Q: The target is the ChsH2 C-terminal OB-fold domain-containing protein from Desulfotruncus arcticus.

Target sequence: MNYLTCLKCEKCGKINMLPAIHCRNCGYGQLNEINFSEGALYSYTKIHVPPDGWNSTTPYIVGVIELEKGSLVSALYSGEKDALTVGNRVNLMLKDERLFFW

Starting antibody Fv, each chain numbered sequentially: VH: EVQLVESGGGLVQPGGSLRLSCAASGFTFNIFAMHWVRQAPGKGLEWVASISLYSGNTYYADSVKGRFTISADTSKNTAYLQMNSLRAEDTAVYYCARDNVVYLKYWGQGTLVTVSS VL: DIQMTQSPSSLSASVGDRVTITCRASQRINDYNLLAWYQQKPGKAPKLLIYSASTLQSGVPSRFSGSRSGTDFTLTISSLQPEDFATYYCQQYDSSNIYTFGQGTKVEIK

Predicted complex (target, then binder):
């Protein structure tokens, strides 16, 4: 299972992240599962100083991906160097509890 | 530049044990997974095991399940393969590799393990 | 478990020939087209050529291409060069985090 699973409100259509029992936008209590395998690249940033772990000198990229209008998630970039263009469609994959895009 | 260097290969008798190491450099903490892939002399590639550096989850090929253990020490940038109950069919060059999610982008040079009486 | 059946197991070709290598998955791989192609020369580690079924890895010549039709994946070399004589492997990833290689195709000089 490599899709990003979210909860879509039956009443207002807003995307809610797991877990949720009622919509964070409108309070409605019926939320349905929706899966995402792609989105639009909204923004990205290059991280030069990792928090902890390996002695890395290589920067990495975090992107903000728009799932539907107004619904954003963060993901780690796994694609080729210099391949990022804001606004492009990108693939999303959840692997080992981490969200990647490319 | 990502660099992977395997060590620990050698000659071992059937039923014996061996621990391989993969020293890594040039990549950022806990983003991707490390893998072991082996190639028997004159044969094709066989994926052996992987460890997620983020979650710690491990995965194994059926051919090695219960006998081999993959691990990592993130403070040393090193992955390991502990191989127990070795059999002749485990004779191979063992490569470590770092994935880029679902494909193996960076490979080490390999280390030879020979299991022979 | 998904098995990859690669064909042919070997072939002989001349410089300039068009070469086609096929991998067939035993069942449908997930929606991401998660198949890669690798080149391996004797005594060397494999080198990634193509990922996501059809995307060339940086630095790979444009004479290499990949495609998919259902459970069939194809690597094509449009005009074989001397440096292309090698063994080629496909590799798939399934959603259970298992990686599987095809058995390989050796491309030899005719």
């Amino acid at each position: 299972m490599n899709y990003l699973t979210c909860l879509k409100c039956e009443k207002c259509g807003k995307i809610n992240m797991l877990p949720a029992i009622h919509c964070r936008n409108c309070g409605y209590g019926q939320l349905n599962e929706i899966n995402f395998s792609e989105g639009a690249l909204y923004s990205y940033t290059k991280i030069h100083v990792p928090p902890d772990g390996w002695n890395s000198t290589t920067p990495y990229i975090v992107g903000v991906i728009e799932l539907e209008k107004g619904s954003l998630v963060s993901a780690l970039y796994s694609g080729e160097k210099d391949a990022l263009t804001v606004g492009n469609r990108v693939n999303l994959m959840l692997k080992d509890e981490r969200l990647f895009f490319w | 530049e990502v660099q992977l260097v395997e060590s620990g290969g050698g000659l071992v008798q059937p039923g014996g044990s061996l621990r391989l190491s993969c020293a890594a450099s040039g990549f950022t903490f806990n983003i991707f997974a490390m893998h072991w892939v082996r190639q028997a002399p004159g044969k094709g590639l066989e994926w052996v095991a992987s460890i997620s550096l983020y979650s710690g989850n491990t995965y194994y090929a059926d051919s090695v399940k219960g006998r081999f253990t993959i691990s990592a020490d993130t403070s040393k940038n090193t992955a390991y393969l502990q191989m127990n109950s070795l059999r002749a069919e485990d004779t191979a060059v063992y490569y470590c590799a770092r994935d880029n999610v679902v494909y193996l982008k960076y490979w080490g040079q390999g280390t030879l393990v020979t299991v022979s009486s | 478990d998904i098995q990859m059946t690669q064909s042919p197991s070997s072939l002989s070709a001349s410089v300039g020939d068009r070469v086609t290598i096929t991998c067939r998955a035993s069942q449908r791989i997930n929606d991401y087209n998660l198949l890669a192609w690798y080149q391996q020369k004797p005594g060397k580690a494999p080198k990634l050529l193509i990922y996501s079924a059809s995307t060339l890895q940086s630095g790979v010549p444009s004479r290499f291409s990949g495609s998919r039709s259902g459970t069939d994946f194809t690597l094509t070399i449009s005009s074989l060069q001397p440096e292309d004589f090698a063994t080629y492997y496909c590799q798939q990833y399934d959603s259970s985090n298992i990686y599987t290689f095809g058995q390989g195709t050796k491309v030899e000089i005719k």

A: All structures and binding effects here are model predictions, and experiments might show otherwise.

Q: The first step combines heavy Ile31Leu (CDR-H1), Ser55Arg (CDR-H2) and Asp99Tyr (CDR-H3) with light Tyr51Phe (framework). What happens?

A: Originally, heavy Ile31 rests against target Tyr60 and Leu76, heavy Ser55 grazes target Asp96, heavy Asp99 salt-bridges target Lys95, and light Tyr51 meets target Glu80. Predicted affinity decreases. No reliable pose emerges, though the lost charge pair is a plausible cause.

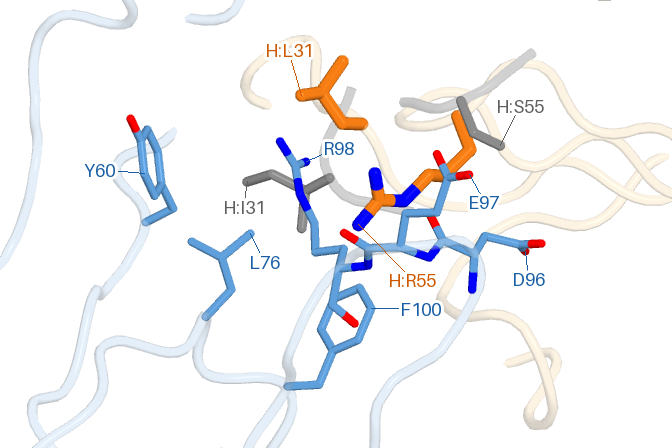
Heavy Ile31Leu and Ser55Arg overlaid on the earlier pose near target Tyr60, Leu76 and Asp96, with old side chains gray, new ones orange and target residues blue. Throughout, dashed lines are the polar contacts of just the one model drawn; the discussion ignores those that don't recur across predictions.

Q: What about heavy Ser52Arg and Tyr59Arg with light Tyr51Val?

A: Both heavy residues, in CDR-H2, contact target Asp96, Tyr59 through a hydrogen bond; light Tyr51 touches target Glu80. Predicted affinity decreases sharply. The pose is uncertain, but two arginines may crowd the aspartate despite their complementary charge.

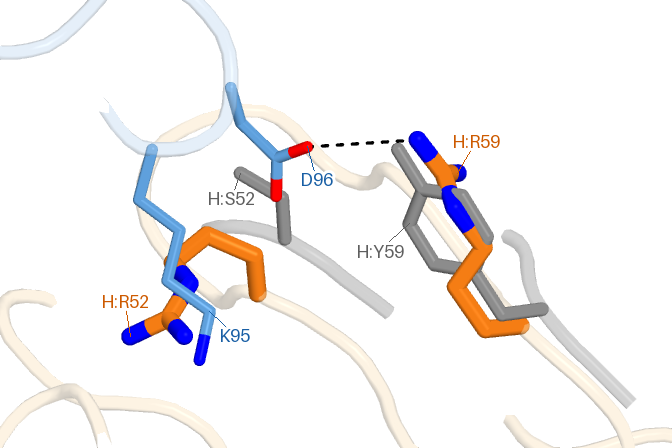
Heavy Ser52Arg and Tyr59Arg beside target Lys95 and Asp96.

Q: And heavy Phe32Ile and Tyr54Asp with light Tyr32Ser?

A: Heavy Phe32 (CDR-H1) covers target Ser78 and Phe100, and heavy Tyr54 (CDR-H2) meets target Arg98. Light Tyr32 (CDR-L1) lies across target Ser37, Leu92, Met93 and Trp102. There is a decrease in predicted affinity, with no dependable pose. Removing three aromatic rings probably sacrifices packing.

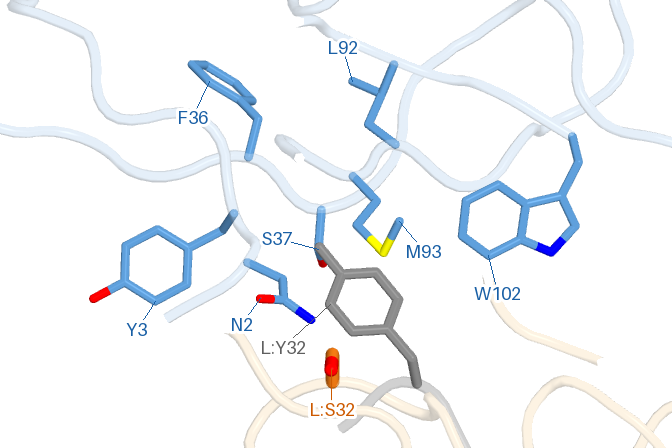
Light Tyr32Ser among target Ser37, Leu92, Met93 and Trp102.

Q: Next come heavy Phe29Met, Ser52Asn, Tyr59Leu and Asp99Ser.

A: Heavy Phe29 (CDR-H1) leans on target Trp54; the others engage target Asp96 and Lys95. Predicted affinity decreases greatly. The pose is unresolved, but the charged pair probably loses polar partners.

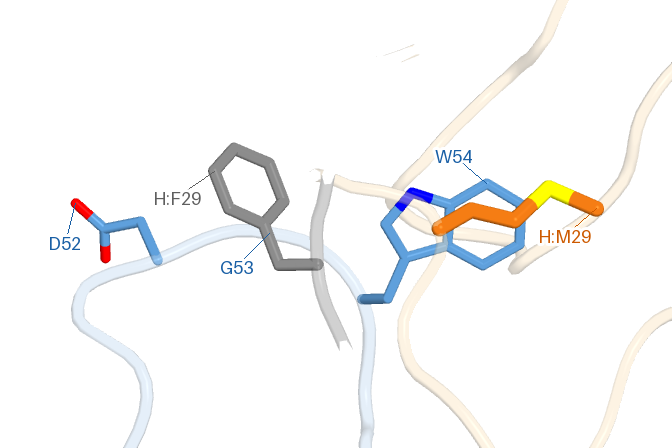
Heavy Phe29Met overlaid on the earlier pose near target Trp54.

Q: How does heavy Phe29Arg fare with light Tyr51Asn and Asn97Lys?

A: The old rings touch target Trp54 and Glu80, respectively, while light Asn97 (CDR-L3) brushes target Lys95 and Asp96. This step decreases predicted affinity. Without a trustworthy pose, lost packing and repulsion between lysines are only guesses.

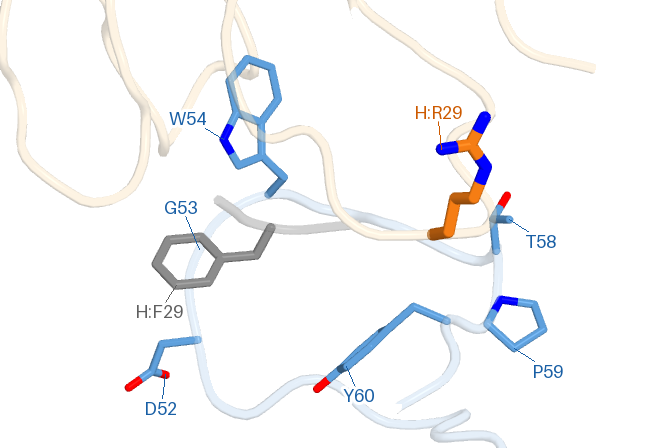
Heavy Phe29Arg overlaid on the earlier pose near target Trp54 and Tyr60.

Q: What of heavy Gly26Ala and Phe29Gly with light Ser95Pro?

A: The backbone of heavy Gly26 (CDR-H1) hydrogen-bonds target Thr58, heavy Phe29 meets target Trp54, and light Ser95 (CDR-L3) skims target Met1 and Asn2. Predicted affinity decreases. No clear pose results; changing glycines and prolines could reshape the loops.

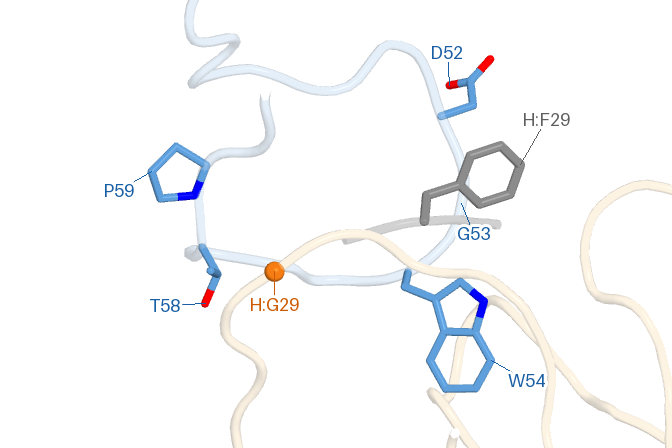
Heavy Phe29Gly overlaid on the earlier pose near target Trp54 and Thr58.

Q: And heavy Ile31Leu and Val102Thr with light Ser95Asp?

A: Heavy Ile31 contacts target Tyr60 and Leu76, heavy Val102 (CDR-H3) touches target Met93, and light Ser95 skims the target's N-terminus. Predicted affinity increases, and all three carry forward.

Heavy Leu31 and Thr102 keep those contacts, the Leu31 backbone hydrogen-bonds target Arg98, and light Asp95 settles against target Met1. Heavy Tyr54 gains a hydrogen bond to the target's Lys95 backbone and reaches target Asp96 and Phe100. The fit seems closer, though no mutation can be credited alone.

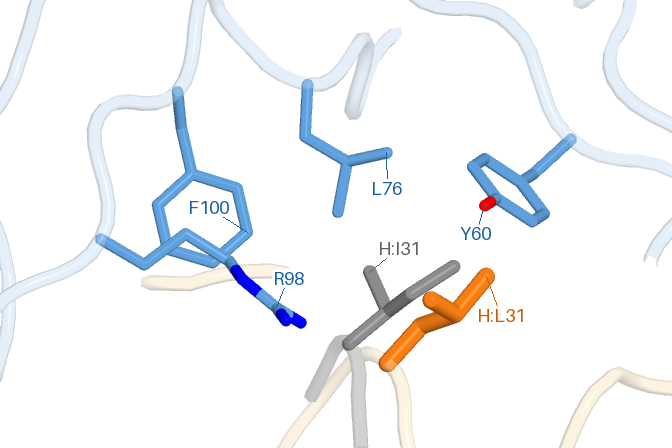
Heavy Ile31Leu beside target Tyr60, Leu76 and Arg98.

Q: What follows from heavy Asn30Asp and Tyr54Phe with light Tyr99Val?

A: Heavy Asn30 (CDR-H1) grazes target Arg98, and both tyrosines hydrogen-bond target Lys95, light Tyr99 from CDR-L3. Against the best design so far, predicted affinity decreases. Heavy Asp30 meets target Trp54, heavy Phe54 retains only target Arg98, and light Val99 loses steady contact. The missing hydroxyls probably matter.

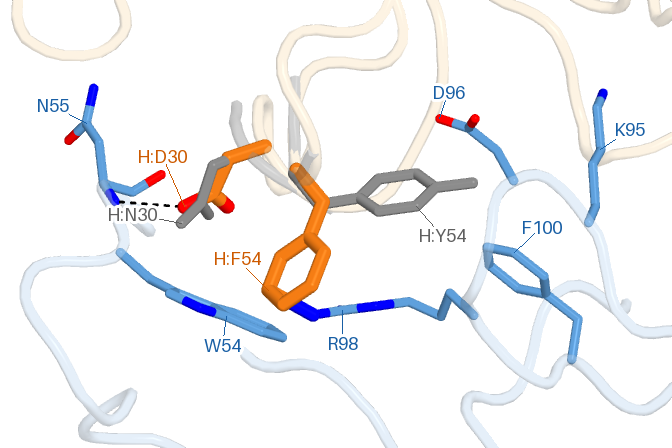
Heavy Tyr54Phe and Asn30Asp near target Trp54, Lys95 and Arg98.

Q: Consider heavy Asn57Leu, Tyr59His and Val101Pro with light Leu34Phe.

A: Heavy Asn57 (CDR-H2) and Tyr59 hydrogen-bond target Asp96. Heavy Val101 (CDR-H3) contacts target Lys95 and Phe100, and light Leu34 (CDR-L1) touches target Met93. Predicted affinity increases, making this the best design so far.

Heavy His59 preserves its hydrogen bond, while heavy Leu57 lies along target Asp96 and Glu97. Heavy Pro101 trades target Lys95 for Met93, and light Phe34 extends to target Asn2 and Trp102. Fuller coverage of these nonpolar strand residues may help, as may new hydrogen bonds to target Asp96 from heavy Ser55 and light Asn97.

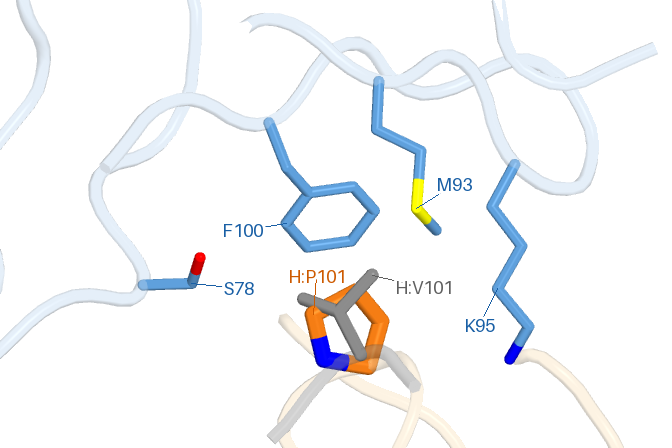
Heavy Val101Pro near target Met93, Lys95 and Phe100.

Q: Then heavy Phe32Tyr with light Ile29Val and Asp94Ser?

A: Heavy Phe32 touches target Leu76 and Phe100; light Ile29 (CDR-L1) and Asp94 (CDR-L3) make no lasting contact. The step increases predicted affinity, so all three stay. Heavy Tyr32 keeps only target Leu76, light Ser94 brushes target Asn2, and heavy Gly26 adds a backbone-to-backbone hydrogen bond with target Thr58. These contacts do not clearly explain the gain.

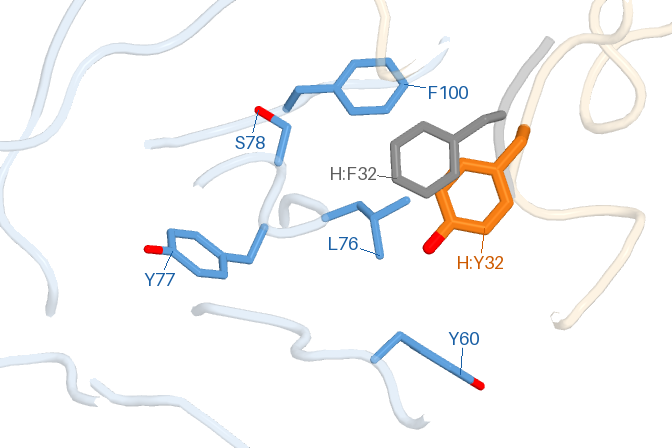
Heavy Phe32Tyr near target Leu76 and Phe100.

Q: What about heavy Leu31Phe and Asp99Ser with light Tyr32Ala?

A: Heavy Leu31 sits against target Tyr60 and Leu76, heavy Asp99 pairs with target Lys95, and light Tyr32 now touches target Ser37. A large decrease in predicted affinity follows, without a credible pose. Crowding by phenylalanine or the missing salt bridge could be responsible.

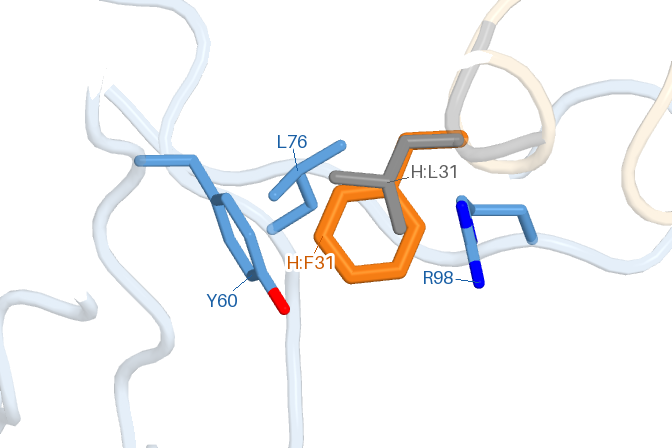
Heavy Leu31Phe overlaid on the earlier pose near target Tyr60 and Leu76.

Q: And heavy Gly26Thr, Ala33Gln and Asn100Ser?

A: Heavy Gly26 bonds to target Thr58, heavy Ala33 (CDR-H1) grazes target Lys95, and heavy Asn100 (CDR-H3) hydrogen-bonds the target's Ser78 backbone. Predicted affinity decreases steeply. Heavy Gln33 gains hydrogen bonds to target Lys95 and Asp96, but these apparently cannot offset those lost at target Thr58 and Ser78.

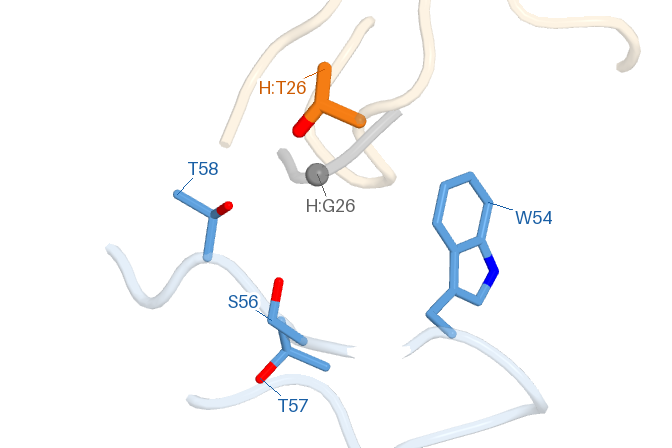
Heavy Gly26Thr near target Trp54 and Thr58.

Q: Suppose heavy Leu31Ile and Leu57Asn restore the original residues, alongside heavy Lys105Asp and light Phe34His.

A: Heavy Leu31 engages target Tyr60, Leu76 and Arg98, and heavy Leu57 flanks target Asp96 and Glu97. Heavy Lys105 (CDR-H3) salt-bridges target Glu80; light Phe34 covers target Met93 and Trp102. Predicted affinity decreases substantially. Light His34 keeps its contacts, but heavy Ile31 loses the bond to target Arg98, and heavy Asp105 disengages, probably repelled by target Glu80.

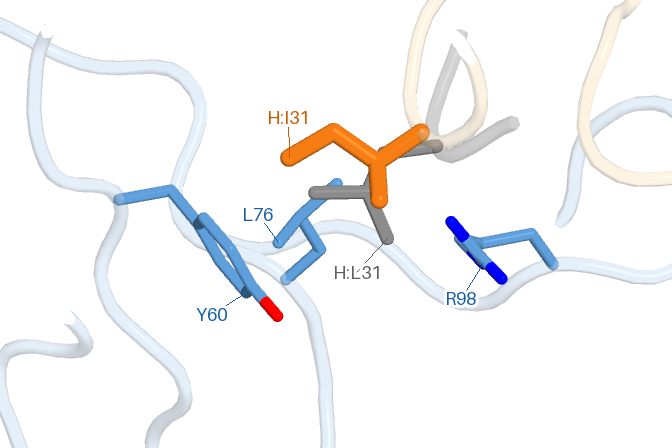
Heavy Leu31Ile beside target Tyr60, Leu76 and Arg98.

Q: How do heavy Ser52Thr, Asn100Gln and Pro101Ala do?

A: Heavy Ser52 and Asn100 hydrogen-bond target Asp96 and Ser78, respectively, and heavy Pro101 rests on target Met93 and Phe100. The result is a marked decrease in predicted affinity. Both hydrogen bonds vanish, and heavy Ala101 loses target Met93 while bonding to Lys95. Exact side-chain shape seems to matter here.

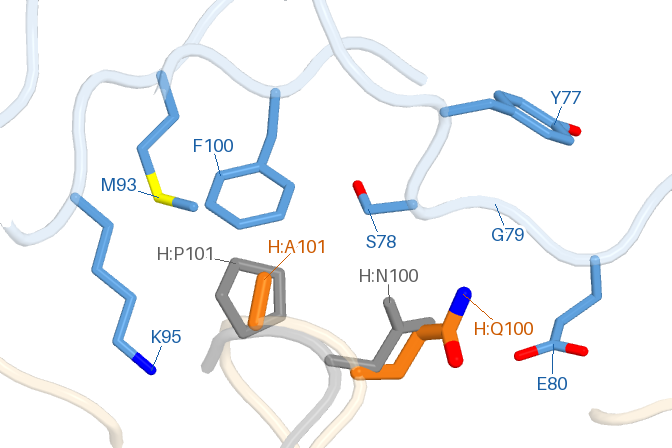
Heavy Pro101Ala and Asn100Gln near target Ser78, Met93 and Phe100.

Q: What about heavy Pro101Tyr and Tyr103Phe with light Tyr32Arg and Tyr51Arg?

A: Heavy Pro101 covers target Met93 and Phe100, and light Tyr32 meets target Ser37. Heavy Tyr103 (CDR-H3) hydrogen-bonds target Glu80, which light Tyr51 also touches. Predicted affinity decreases considerably. Light Arg51 salt-bridges target Glu80, light Arg32 bonds to the target's Leu92 backbone, and heavy Tyr101 reaches target Ser78. However, heavy Phe103 detaches and CDR-H1 loses backbone hydrogen bonds, suggesting a disturbed fit.

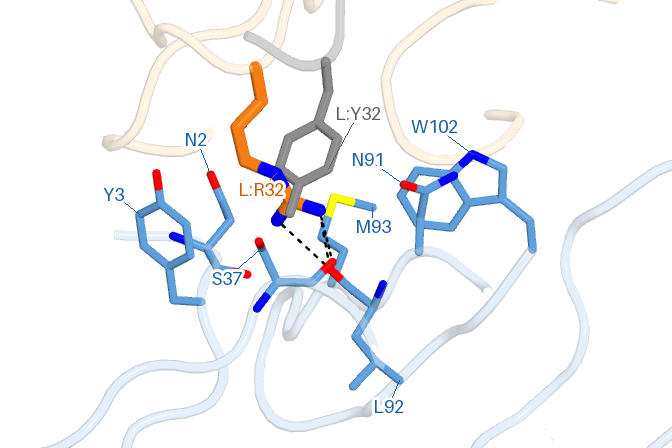
Light Tyr32Arg near target Tyr3, Ser37 and Leu92.

Q: And heavy Tyr32Asn with light Asn30Tyr and Tyr51Gln?

A: Heavy Tyr32 contacts target Leu76, light Asn30 (CDR-L1) hydrogen-bonds target Asn2, and light Tyr51 meets target Glu80. Predicted affinity decreases a great deal. Heavy Asn32 bonds to the target's Ser78 backbone, light Tyr30 touches target Met1, and light Gln51 disengages. The binder shifts and loses its hold on target Thr58, perhaps for lack of the two original rings.

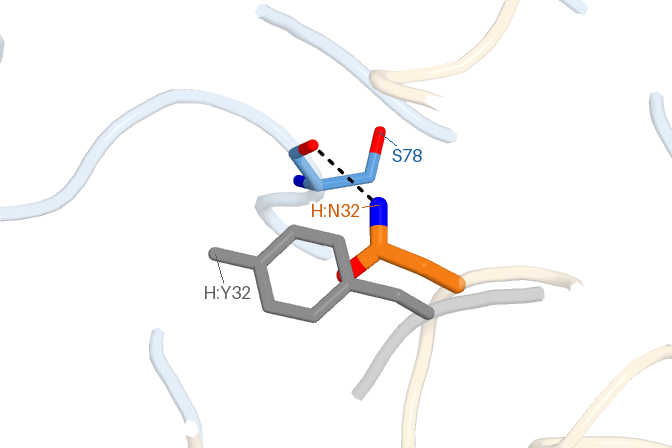
Heavy Tyr32Asn near target Ser78, with the old binder overlaid on the new pose.

Q: What happens with heavy Gly26Lys and Lys105Leu plus light Phe34Asn?

A: The old residues engage target Thr58, Glu80, and Met93 with Trp102, respectively. This step strongly decreases predicted affinity. Heavy Lys26 still makes backbone hydrogen bonds, but heavy Leu105 and light Asn34 scarcely reach the target. Losing the salt bridge and aromatic packing is the likelier cause.

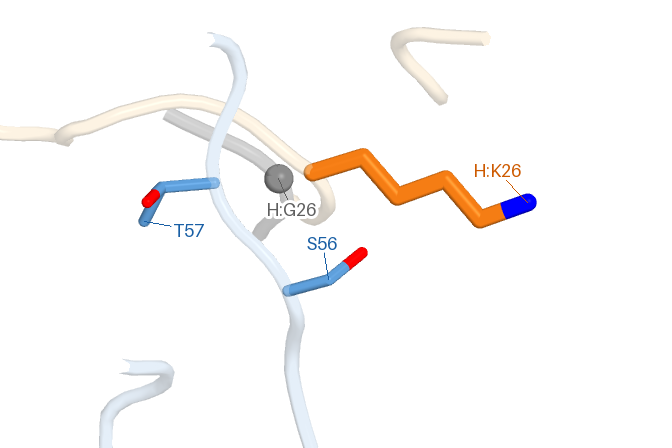
Heavy Gly26Lys near target Ser56 and Thr57.

Q: And heavy Tyr32Asn and Pro101Ile with light Ser94Gly?

A: Heavy Tyr32 and Pro101 cover target Leu76, Met93 and Phe100 between them, while light Ser94 brushes target Asn2. Again predicted affinity decreases sharply. The pose is indeterminate, but asparagine may suit the nonpolar surface poorly, and replacing proline could loosen CDR-H3.

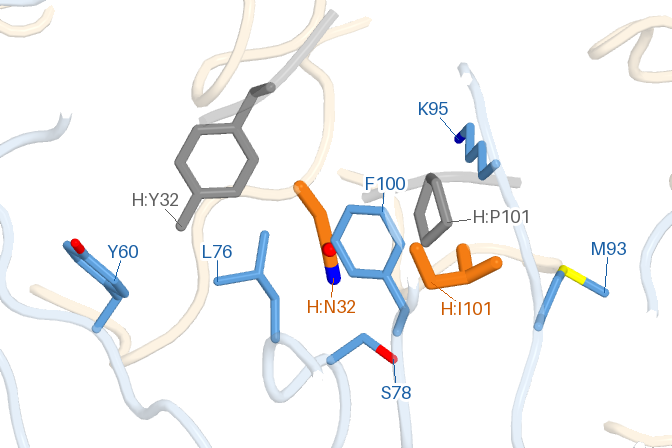
Heavy Pro101Ile and Tyr32Asn near target Leu76, Met93 and Phe100.

Q: Which design is best overall?

A: The one from step ten, which also carries the mutations of steps seven and nine. Its predicted affinity is far above the starting design's, with moderate confidence in the interface.

Final sequence: VH: EVQLVESGGGLVQPGGSLRLSCAASGFTFNLYAMHWVRQAPGKGLEWVASISLYSGLTHYADSVKGRFTISADTSKNTAYLQMNSLRAEDTAVYYCARDNPTYLKYWGQGTLVTVSS VL: DIQMTQSPSSLSASVGDRVTITCRASQRVNDYNFLAWYQQKPGKAPKLLIYSASTLQSGVPSRFSGSRSGTDFTLTISSLQPEDFATYYCQQYSDSNIYTFGQGTKVEIK

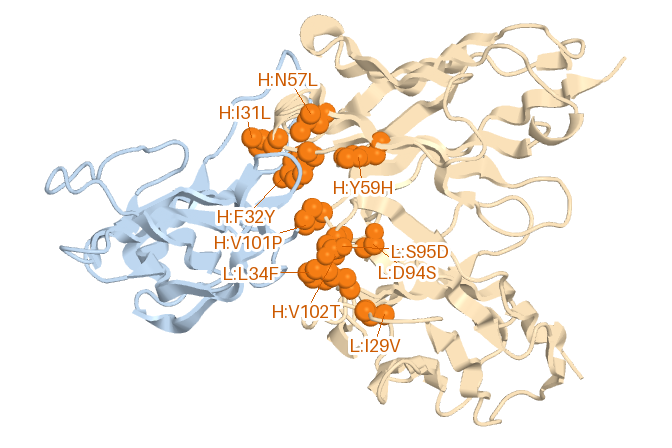
The final complex, target pale blue and binder pale orange, with mutated side chains as orange spheres.

Q: What does this target want from a binder?

A: Mutations always come in groups, so individual preferences are inferences. The predictions favor nonpolar cover for the target's strands: heavy Leu31 and Tyr32 over target Tyr60 and Leu76, heavy Pro101 over target Met93 and Phe100, and light Phe34 over target Met93 and Trp102.

They also favor well-placed polar partners. Target Lys95 takes heavy Asp99 and Tyr54 and light Tyr99; target Asp96 takes heavy Ser52 and His59; target Glu80 takes heavy Lys105 and Tyr103. Heavy Gly26 and Asn100 hold target Thr58 and Ser78.

The predictions argue against removing either salt bridge, stripping hydrogen-bonding hydroxyls, swapping interface rings for small polar residues, or crowding target Asp96 with arginines.